# Side-chain preferences of an antibody Fv against a Fusobacteriales glutaredoxin domain

The site on the target, a glutaredoxin domain-containing protein from Fusobacteriales, posed a problem of mixed chemistry. Its largely helical surface set aspartates and glutamates beside lysines, tyrosines and aliphatic side chains. A binder had to cover the nonpolar groups while compensating the charged ones for the water it displaced.

Target sequence: MPKVYGSMLCPDCIEAKEYFEKVNYKYEFVNITESMQNLKEFLALRDNRREFQEVKKFGYIGIPAILTDDNKIILGDEVLEVK

Starting antibody Fv: VH: QVQLTESGPGLVAPSQSLSITCTVSGFSLADYYMHWVRQPPGKGLEWLVVILSDGRTKYNSALKSRLSISKDNSKSQVFLKMNSLQTDDTAMYYCARGTTMDYWGQGTTLTVSS VL: DIELTQSPATLSVTPGDSVSLSCRASQSVGIRFHWYQQKSHESPRLLIKYIDTLLSGIPSRFSGSGSGTDFTLSINSVETEDFGMYFCQQTKGKPHTFGGGTKLEIK

Here is the predicted structure of the unmutated complex.
Amino acid sequence: MPKVYGSMLCPDCIEAKEYFEKVNYKYEFVNITESMQNLKEFLALRDNRREFQEVKKFGYIGIPAILTDDNKIILGDEVLEVK
Amino acid sequence: QVQLTESGPGLVAPSQSLSITCTVSGFSLADYYMHWVRQPPGKGLEWLVVILSDGRTKYNSALKSRLSISKDNSKSQVFLKMNSLQTDDTAMYYCARGTTMDYWGQGTTLTVSS
Amino acid sequence: DIELTQSPATLSVTPGDSVSLSCRASQSVGIRFHWYQQKSHESPRLLIKYIDTLLSGIPSRFSGSGSGTDFTLSINSVETEDFGMYFCQQTKGKPHTFGGGTKLEIK
């Protein structure tokens, strides 16, 4: 099952969740502001995957982020292309 | 509480450049996409550009060579610049918030005329 | 570019009539399809997002339907405040194109 890293404090994440539910995209939500464990899981991903290089360079968090079952990272407005 | 206000020069001559500003309140530019859309008098809407929450930009390819968008999160301002203005760039220019453009400014009129 | 074709261009009705406005996309836009209202001398207002989700504060007489390339905005029992322009928009592709509009006017 794909993982979606995000926060309910993040309007882009709220919009992404609305979209995912509308298209019936099945996912596990990892709320990075709900626990230190979830935050550490996200940071391990963010610090080790090259897809986050621009995000880190400009000082952004990088959420919502999708980790797909085939180990791909989807970011930005491209999260609204899943089905 | 959410408010967007555009400001610009009003009247410019052909071949000059446009610089217009969208000033926002009630939300953070770090949290929302921001768009520019224009509407020629009596005509429909033309999407110009978006700046994503993370600062990445996507342009209408037909206008990309003449447009740039930027923002200053600390000043709550989004900027649109457009070069090589012609009379058919005469329009109302709007900024709009969010992936689905749920809030719009009231617009600023640009007239391009000699 | 994804083109959106709205029909009819003008729709003349009496308050109380029920109406449907059509928008057709040149290719599938999935659910990334939205409807706007623009009254004279006002900014556009988002009415419906993702085909059929009404925005907060929009009267329940408005509804959206359709899929893929064919979409409809319905107004059940038009009220006098509903007269104005209606635009469809897709956000599947860049540019995020709008339709040419349908003018809803009093007969």

All structures and outcomes described here came from a computational model and remain plausible but untested predictions. Residues were numbered sequentially along each chain, rather than by an antibody scheme. Antibody residues are labelled heavy or light, and all others belong to the target. Each round modified the best design so far, called the template, and was compared with it.

1. With methionine in place of light Ile31 and tyrosine in place of light Lys49, predicted binding was reduced. The isoleucine had rested against Tyr19, Lys22 and Val23, while the lysine, a framework residue, had formed salt bridges with Glu15 and Glu18. The antibody now adopted a different pose, with the methionine against Asp77 and Glu81 and the tyrosine against Tyr19 and Lys22. Losing the positive charge may have loosened the original orientation, although the two effects could not be separated. The starting design remained the template.

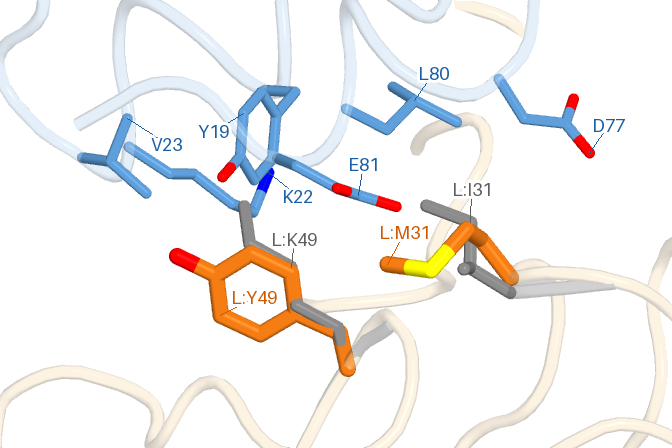
Light Ile31 to methionine and light Lys49 to tyrosine, with the old binder laid onto the new pose, old side chains gray, new ones orange, and target Tyr19, Lys22, Val23, Asp77 and Glu81 blue. Throughout, dashed lines are the polar contacts of just the one model drawn; the text counts only contacts that most of the models share.

2. Glutamate in place of light Gly30 and valine in place of light Ile31 improved predicted binding. The glycine had made no lasting contact, whereas the glutamate lay against Lys83 and formed a salt bridge with it. Valine, branched like isoleucine but smaller, still met Tyr19, Lys22 and Val23. Hydrogen bonds also appeared from light Arg32 to the Leu80 backbone and between the light Tyr50 backbone and Lys22. The pair probably helped by adding a charge interaction while preserving nonpolar contact, and both entered the template.

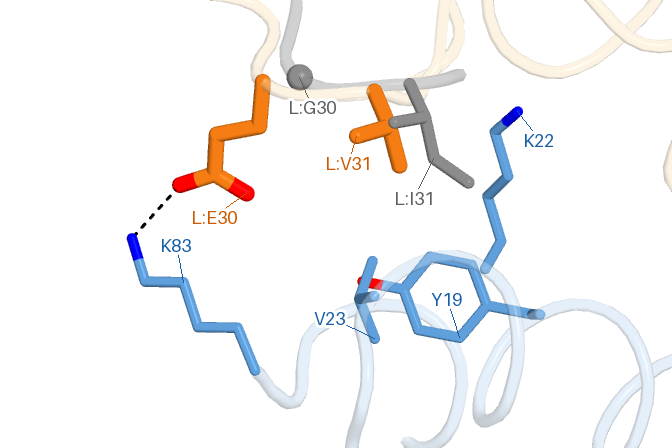
Light Gly30 to glutamate and light Ile31 to valine, with target Tyr19, Lys22, Val23 and Lys83.

3. The design carrying glutamine in place of heavy Leu52 and asparagine in place of heavy Thr100 ranked better. Leucine had merely leaned on Asp77; glutamine kept that contact and hydrogen-bonded to both its side chain and its backbone. Asparagine formed a hydrogen bond with Glu15, which threonine had only grazed. Neutral amides can donate hydrogen bonds to carboxylates, and this plausibly outweighed the loss of contact between heavy Thr99 and Leu80. Both substitutions were carried forward.

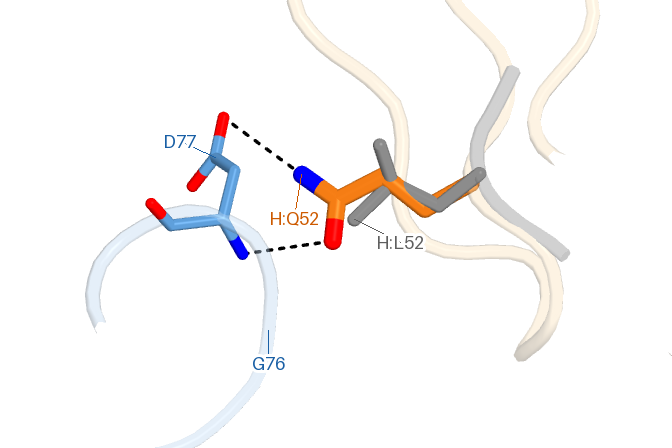
Heavy Leu52 to glutamine, with target Gly76 and Asp77.

4. Isoleucine in place of heavy Ala30, together with lysine in place of heavy Thr99, ranked worse. The isoleucine, like alanine, scarcely reached Tyr60. The lysine retained threonine's contact with Glu15 and extended to Asp12, yet formed a salt bridge with neither. Meanwhile, Asp77 lost its salt bridge to heavy Lys58, along with its packing and backbone hydrogen bond with heavy Gln52. The long side chain may have disturbed this neighbouring network, and the template was kept.

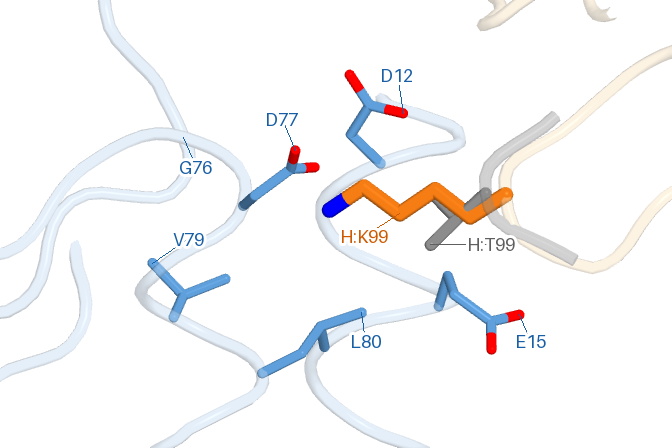
Heavy Thr99 to lysine, with target Asp12, Glu15, Asp77 and Leu80.

5. When methionine was put in place of heavy Asp54 and isoleucine in place of heavy Thr99, predicted binding improved. Methionine lay against Tyr60 as aspartate had, but offered the ring a nonpolar partner and removed a negative charge facing an acidic site. Where threonine had met only Glu15, isoleucine also reached Asp12 and Leu80, suggesting that a branched hydrocarbon filled this space more fully. Either change could have supplied the gain, and the template took both.

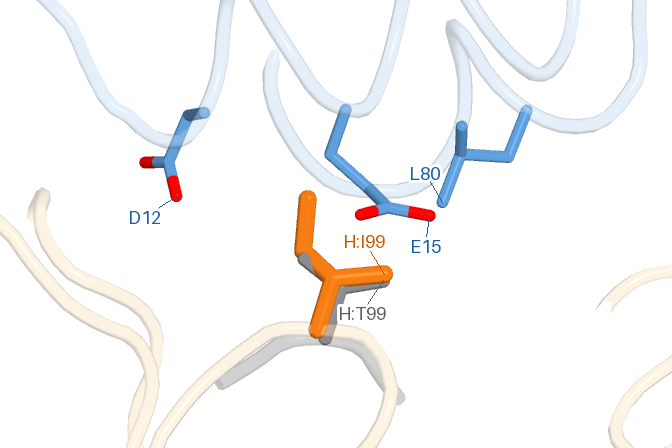
Heavy Thr99 to isoleucine, with target Asp12, Glu15 and Leu80.

6. Glutamate in place of heavy Gln52 and isoleucine in place of heavy Thr57 left predicted binding essentially unchanged. The glutamate kept the hydrogen bond to the Asp77 backbone but lost that to its side chain, and brought a like charge close to Asp77 and Glu78. Neither residue at heavy position 57 engaged the target steadily. Light Arg32 replaced heavy Lys58 as a salt-bridge partner of Asp77, heavy Arg56 bonded to the Leu75 backbone, and heavy Met54 met Gly76. These adjustments may have offset the repulsion, but neither substitution was retained.

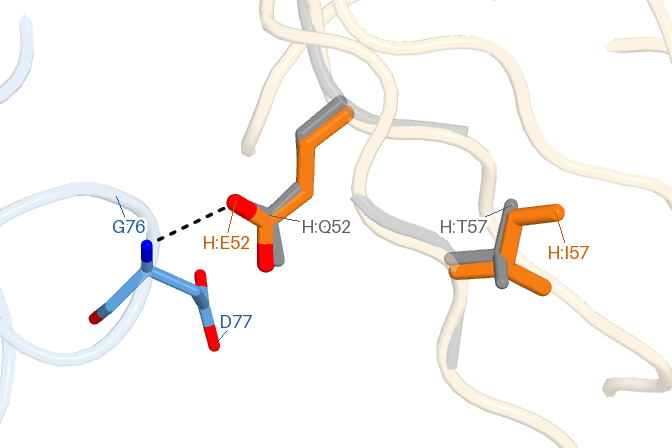
Heavy Gln52 to glutamate and heavy Thr57 to isoleucine, with target Gly76 and Asp77.

7. With phenylalanine in place of heavy Ser53 and tryptophan in place of light Glu30, predicted binding was greatly reduced. Phenylalanine contacted Asp12 and Tyr60 and bonded to the latter through its own backbone, but serine's hydrogen bond to Asp12 was gone. Tryptophan covered Val23 and Lys83 at the expense of the salt bridge. Heavy Gln52 and heavy Lys58 also lost contacts with Asp77. Aromatic bulk appeared to be a poor exchange for matched polar interactions, and the pair was discarded.

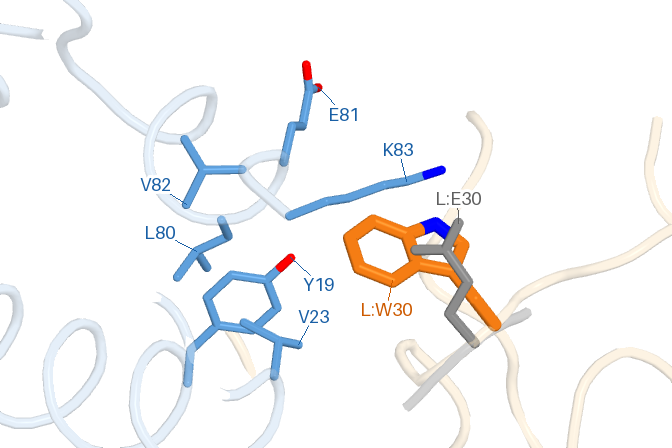
Light Glu30 to tryptophan, with target Tyr19, Val23 and Lys83.

8. Aspartate in place of heavy Gln52 and arginine in place of heavy Lys58 gave a design that ranked worse. Glutamine had hydrogen-bonded to Asp77 and lysine had paired with its charge, but neither replacement held any steady contact. Heavy Tyr33 also ceased to rest against Asp77, although heavy Met54 reached Gly62. Aspartate was probably too short for the backbone bond that glutamine and glutamate had both made, and conserving the positive charge did not conserve the salt bridge. The template stood.

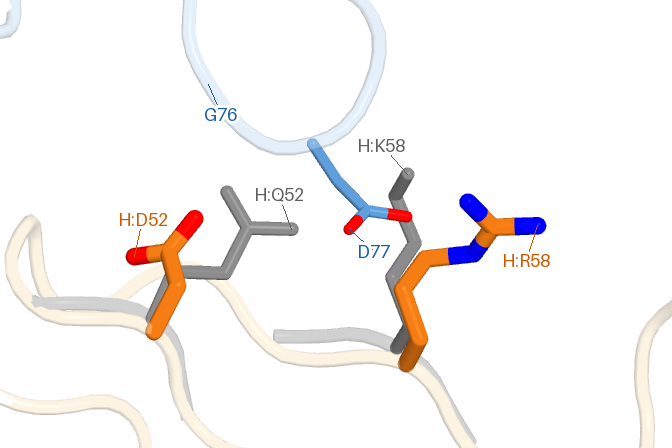
Heavy Gln52 to aspartate and heavy Lys58 to arginine, with target Gly76 and Asp77.

9. The design with serine in place of heavy Met54 and glycine in place of light Asp52 ranked about level with the template. Serine still touched Tyr60, while glycine gave up the salt bridge to Lys22 and only brushed that residue. Light Tyr50 gained contact with Glu18, and heavy Gln52 lost its bond to the Asp77 backbone. The salt bridge seemed dispensable, perhaps because light Thr53 and its neighbours still held Lys22. Neither substitution was adopted.

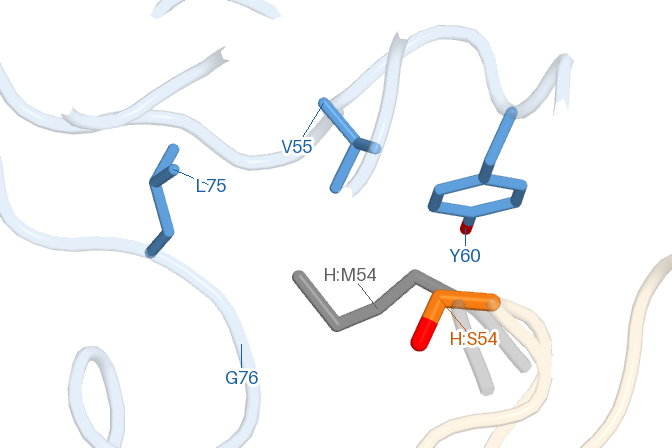
Heavy Met54 to serine, with target Val55, Tyr60, Leu75 and Gly76.

10. Tryptophan in place of heavy Tyr33 and lysine in place of light Tyr50 reduced predicted binding. Tryptophan stayed against Asp77 but lacked tyrosine's contact with Asp12 and its hydrogen bond to the Asp77 backbone. Lysine exchanged a hydrogen bond to Glu15 for a salt bridge and lay along Glu18, Tyr19 and Lys22. Heavy Gln52 lost its hydrogen bonds to Asp77, and light Arg32 left Leu80. The new charge pair apparently could not repay these losses, and the template was retained.

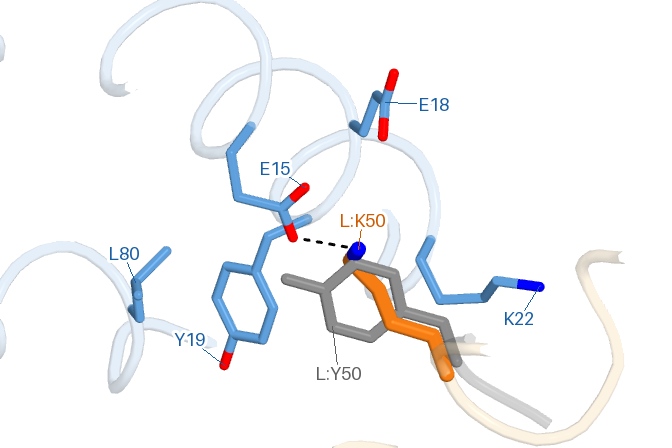
Light Tyr50 to lysine, with target Glu15, Glu18, Tyr19 and Lys22.

11. With lysine in place of light Arg32 and phenylalanine in place of light Tyr50, predicted binding was about the same. Lysine preserved the contacts with Tyr19 and Leu80, bonded to the Leu80 backbone and formed a salt bridge with Glu81. Phenylalanine remained against Tyr19 and Lys22 but, lacking the hydroxyl, no longer engaged Glu15. Either the ring mattered more than its hydroxyl, or gain and loss roughly cancelled. The pair was not carried forward.

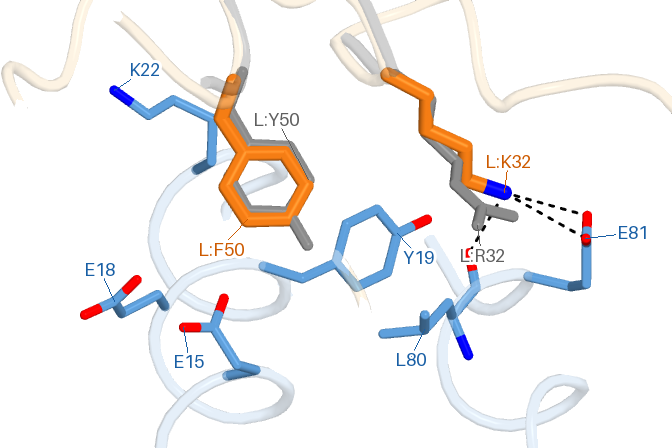
Light Arg32 to lysine and light Tyr50 to phenylalanine, with target Glu15, Tyr19, Lys22, Leu80 and Glu81.

12. Histidine in place of heavy Tyr33, combined with threonine in place of light Tyr50, ranked far worse. Histidine hydrogen-bonded to Asp77 but reproduced neither tyrosine's backbone bond nor its fit against Asp12 and Asp77. Threonine offered only a bond from its backbone to Lys22, where the ring had spanned Glu15, Tyr19 and Lys22. The heavy Lys58 salt bridge also disappeared. Shrinking both tyrosines probably left the interface poorly filled, and both changes were dropped.

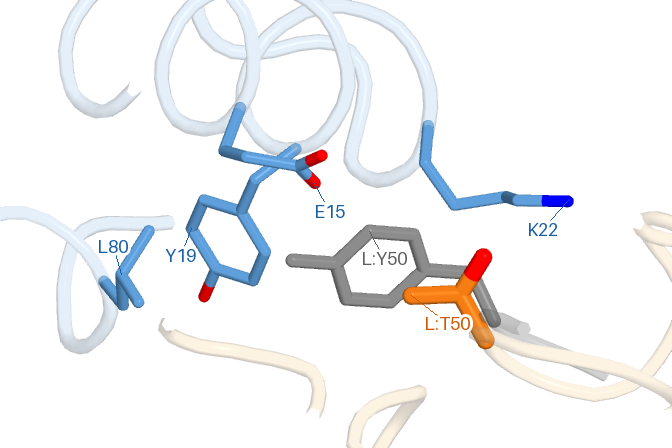
Light Tyr50 to threonine, with target Glu15, Tyr19, Lys22 and Leu80.

13. When glutamate stood in place of heavy Tyr33 and serine in place of light Thr53, predicted binding was reduced. Serine maintained threonine's hydrogen bond to Lys22. Glutamate found no stable partner where tyrosine had met Asp12 and Asp77, and Asp77 further lost its backbone bond to heavy Gln52 and its salt bridge to heavy Lys58. An acid between two aspartates was the likelier cause, though it was not tested alone. The template did not change.

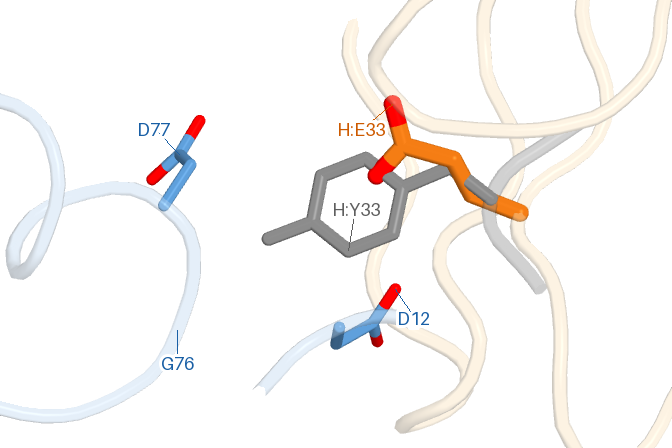
Heavy Tyr33 to glutamate, with target Asp12, Gly76 and Asp77.

14. Asparagine in place of heavy Ile99 and histidine in place of light Lys49 sharply reduced predicted binding. Asparagine hydrogen-bonded to Glu15 but gave up Asp12 and Leu80. Histidine, shorter than lysine and mostly neutral, lost the salt bridges to Glu15 and Glu18 and hardly reached the latter. Heavy Asn100 lost its bond to Glu15 and light Arg32 its contact with Leu80, while heavy Met54 gained Val55 and Gly76. Removing nonpolar contact and charge compensation together probably explained the large decline, and neither substitution was kept.

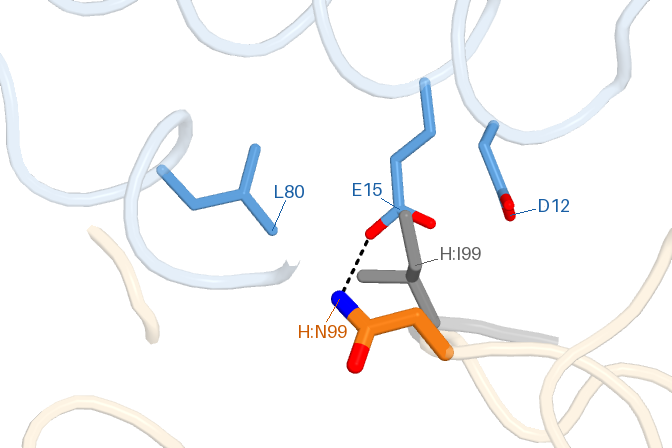
Heavy Ile99 to asparagine, with target Asp12, Glu15 and Leu80.

15. Proline in place of heavy Met54 and leucine in place of light Lys94 made little difference to the ranking. Proline maintained contact with Tyr60, whereas leucine lost the salt bridge to Asp77 and made no lasting contact. Heavy Tyr33 disengaged from Asp77, and heavy Gln52 lost its backbone bond there. A new salt bridge from heavy Arg56 to Asp77 may have compensated, but the contacts did not fully explain this tolerance. The template was left as it was.

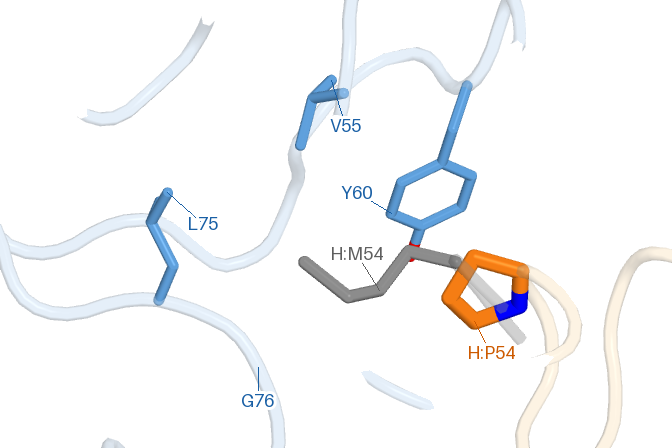
Heavy Met54 to proline, with target Val55, Tyr60, Leu75 and Gly76.

The best design overall was the template established in round 5, which ranked far better than the start and had a confidently predicted interface. It carried heavy Gln52, Met54, Ile99 and Asn100, together with light Glu30 and Val31.

Final sequence: VH: QVQLTESGPGLVAPSQSLSITCTVSGFSLADYYMHWVRQPPGKGLEWLVVIQSMGRTKYNSALKSRLSISKDNSKSQVFLKMNSLQTDDTAMYYCARGINMDYWGQGTTLTVSS VL: DIELTQSPATLSVTPGDSVSLSCRASQSVEVRFHWYQQKSHESPRLLIKYIDTLLSGIPSRFSGSGSGTDFTLSINSVETEDFGMYFCQQTKGKPHTFGGGTKLEIK

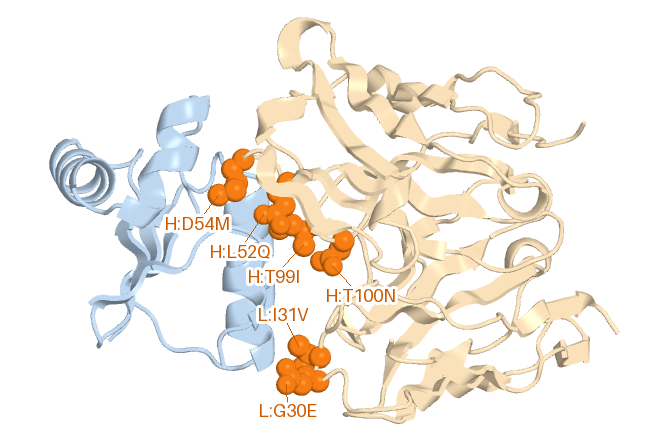
The whole final complex, with the target pale blue, the antibody pale orange and the side chains that differ from the start as orange spheres.

Because substitutions came in pairs, the preferences of single positions remained inferences. On the heavy chain, the predictions favored hydrogen-bond donors and positive charge around the target's acids: heavy Tyr33, Gln52 and Lys58 at Asp77, heavy Ser53 at Asp12, and heavy Asn100 at Glu15. They also favored a branched nonpolar residue at heavy position 99, reaching Leu80. On the light chain, they favored lysine at 49 for Glu15 and Glu18, an aromatic ring at 50 and a compact aliphatic residue at 31 over Tyr19 and Lys22, and glutamate at 30 opposite Lys83. Heavy position 54 and light positions 52 and 94 appeared tolerant, and light position 32 accepted arginine or lysine. The changes to avoid, as modelled, were replacing heavy Tyr33 or light Lys49, removing the ring at light 50, placing aspartate at heavy 52 or lysine or asparagine at heavy 99, and trading matched polar contacts for aromatic bulk.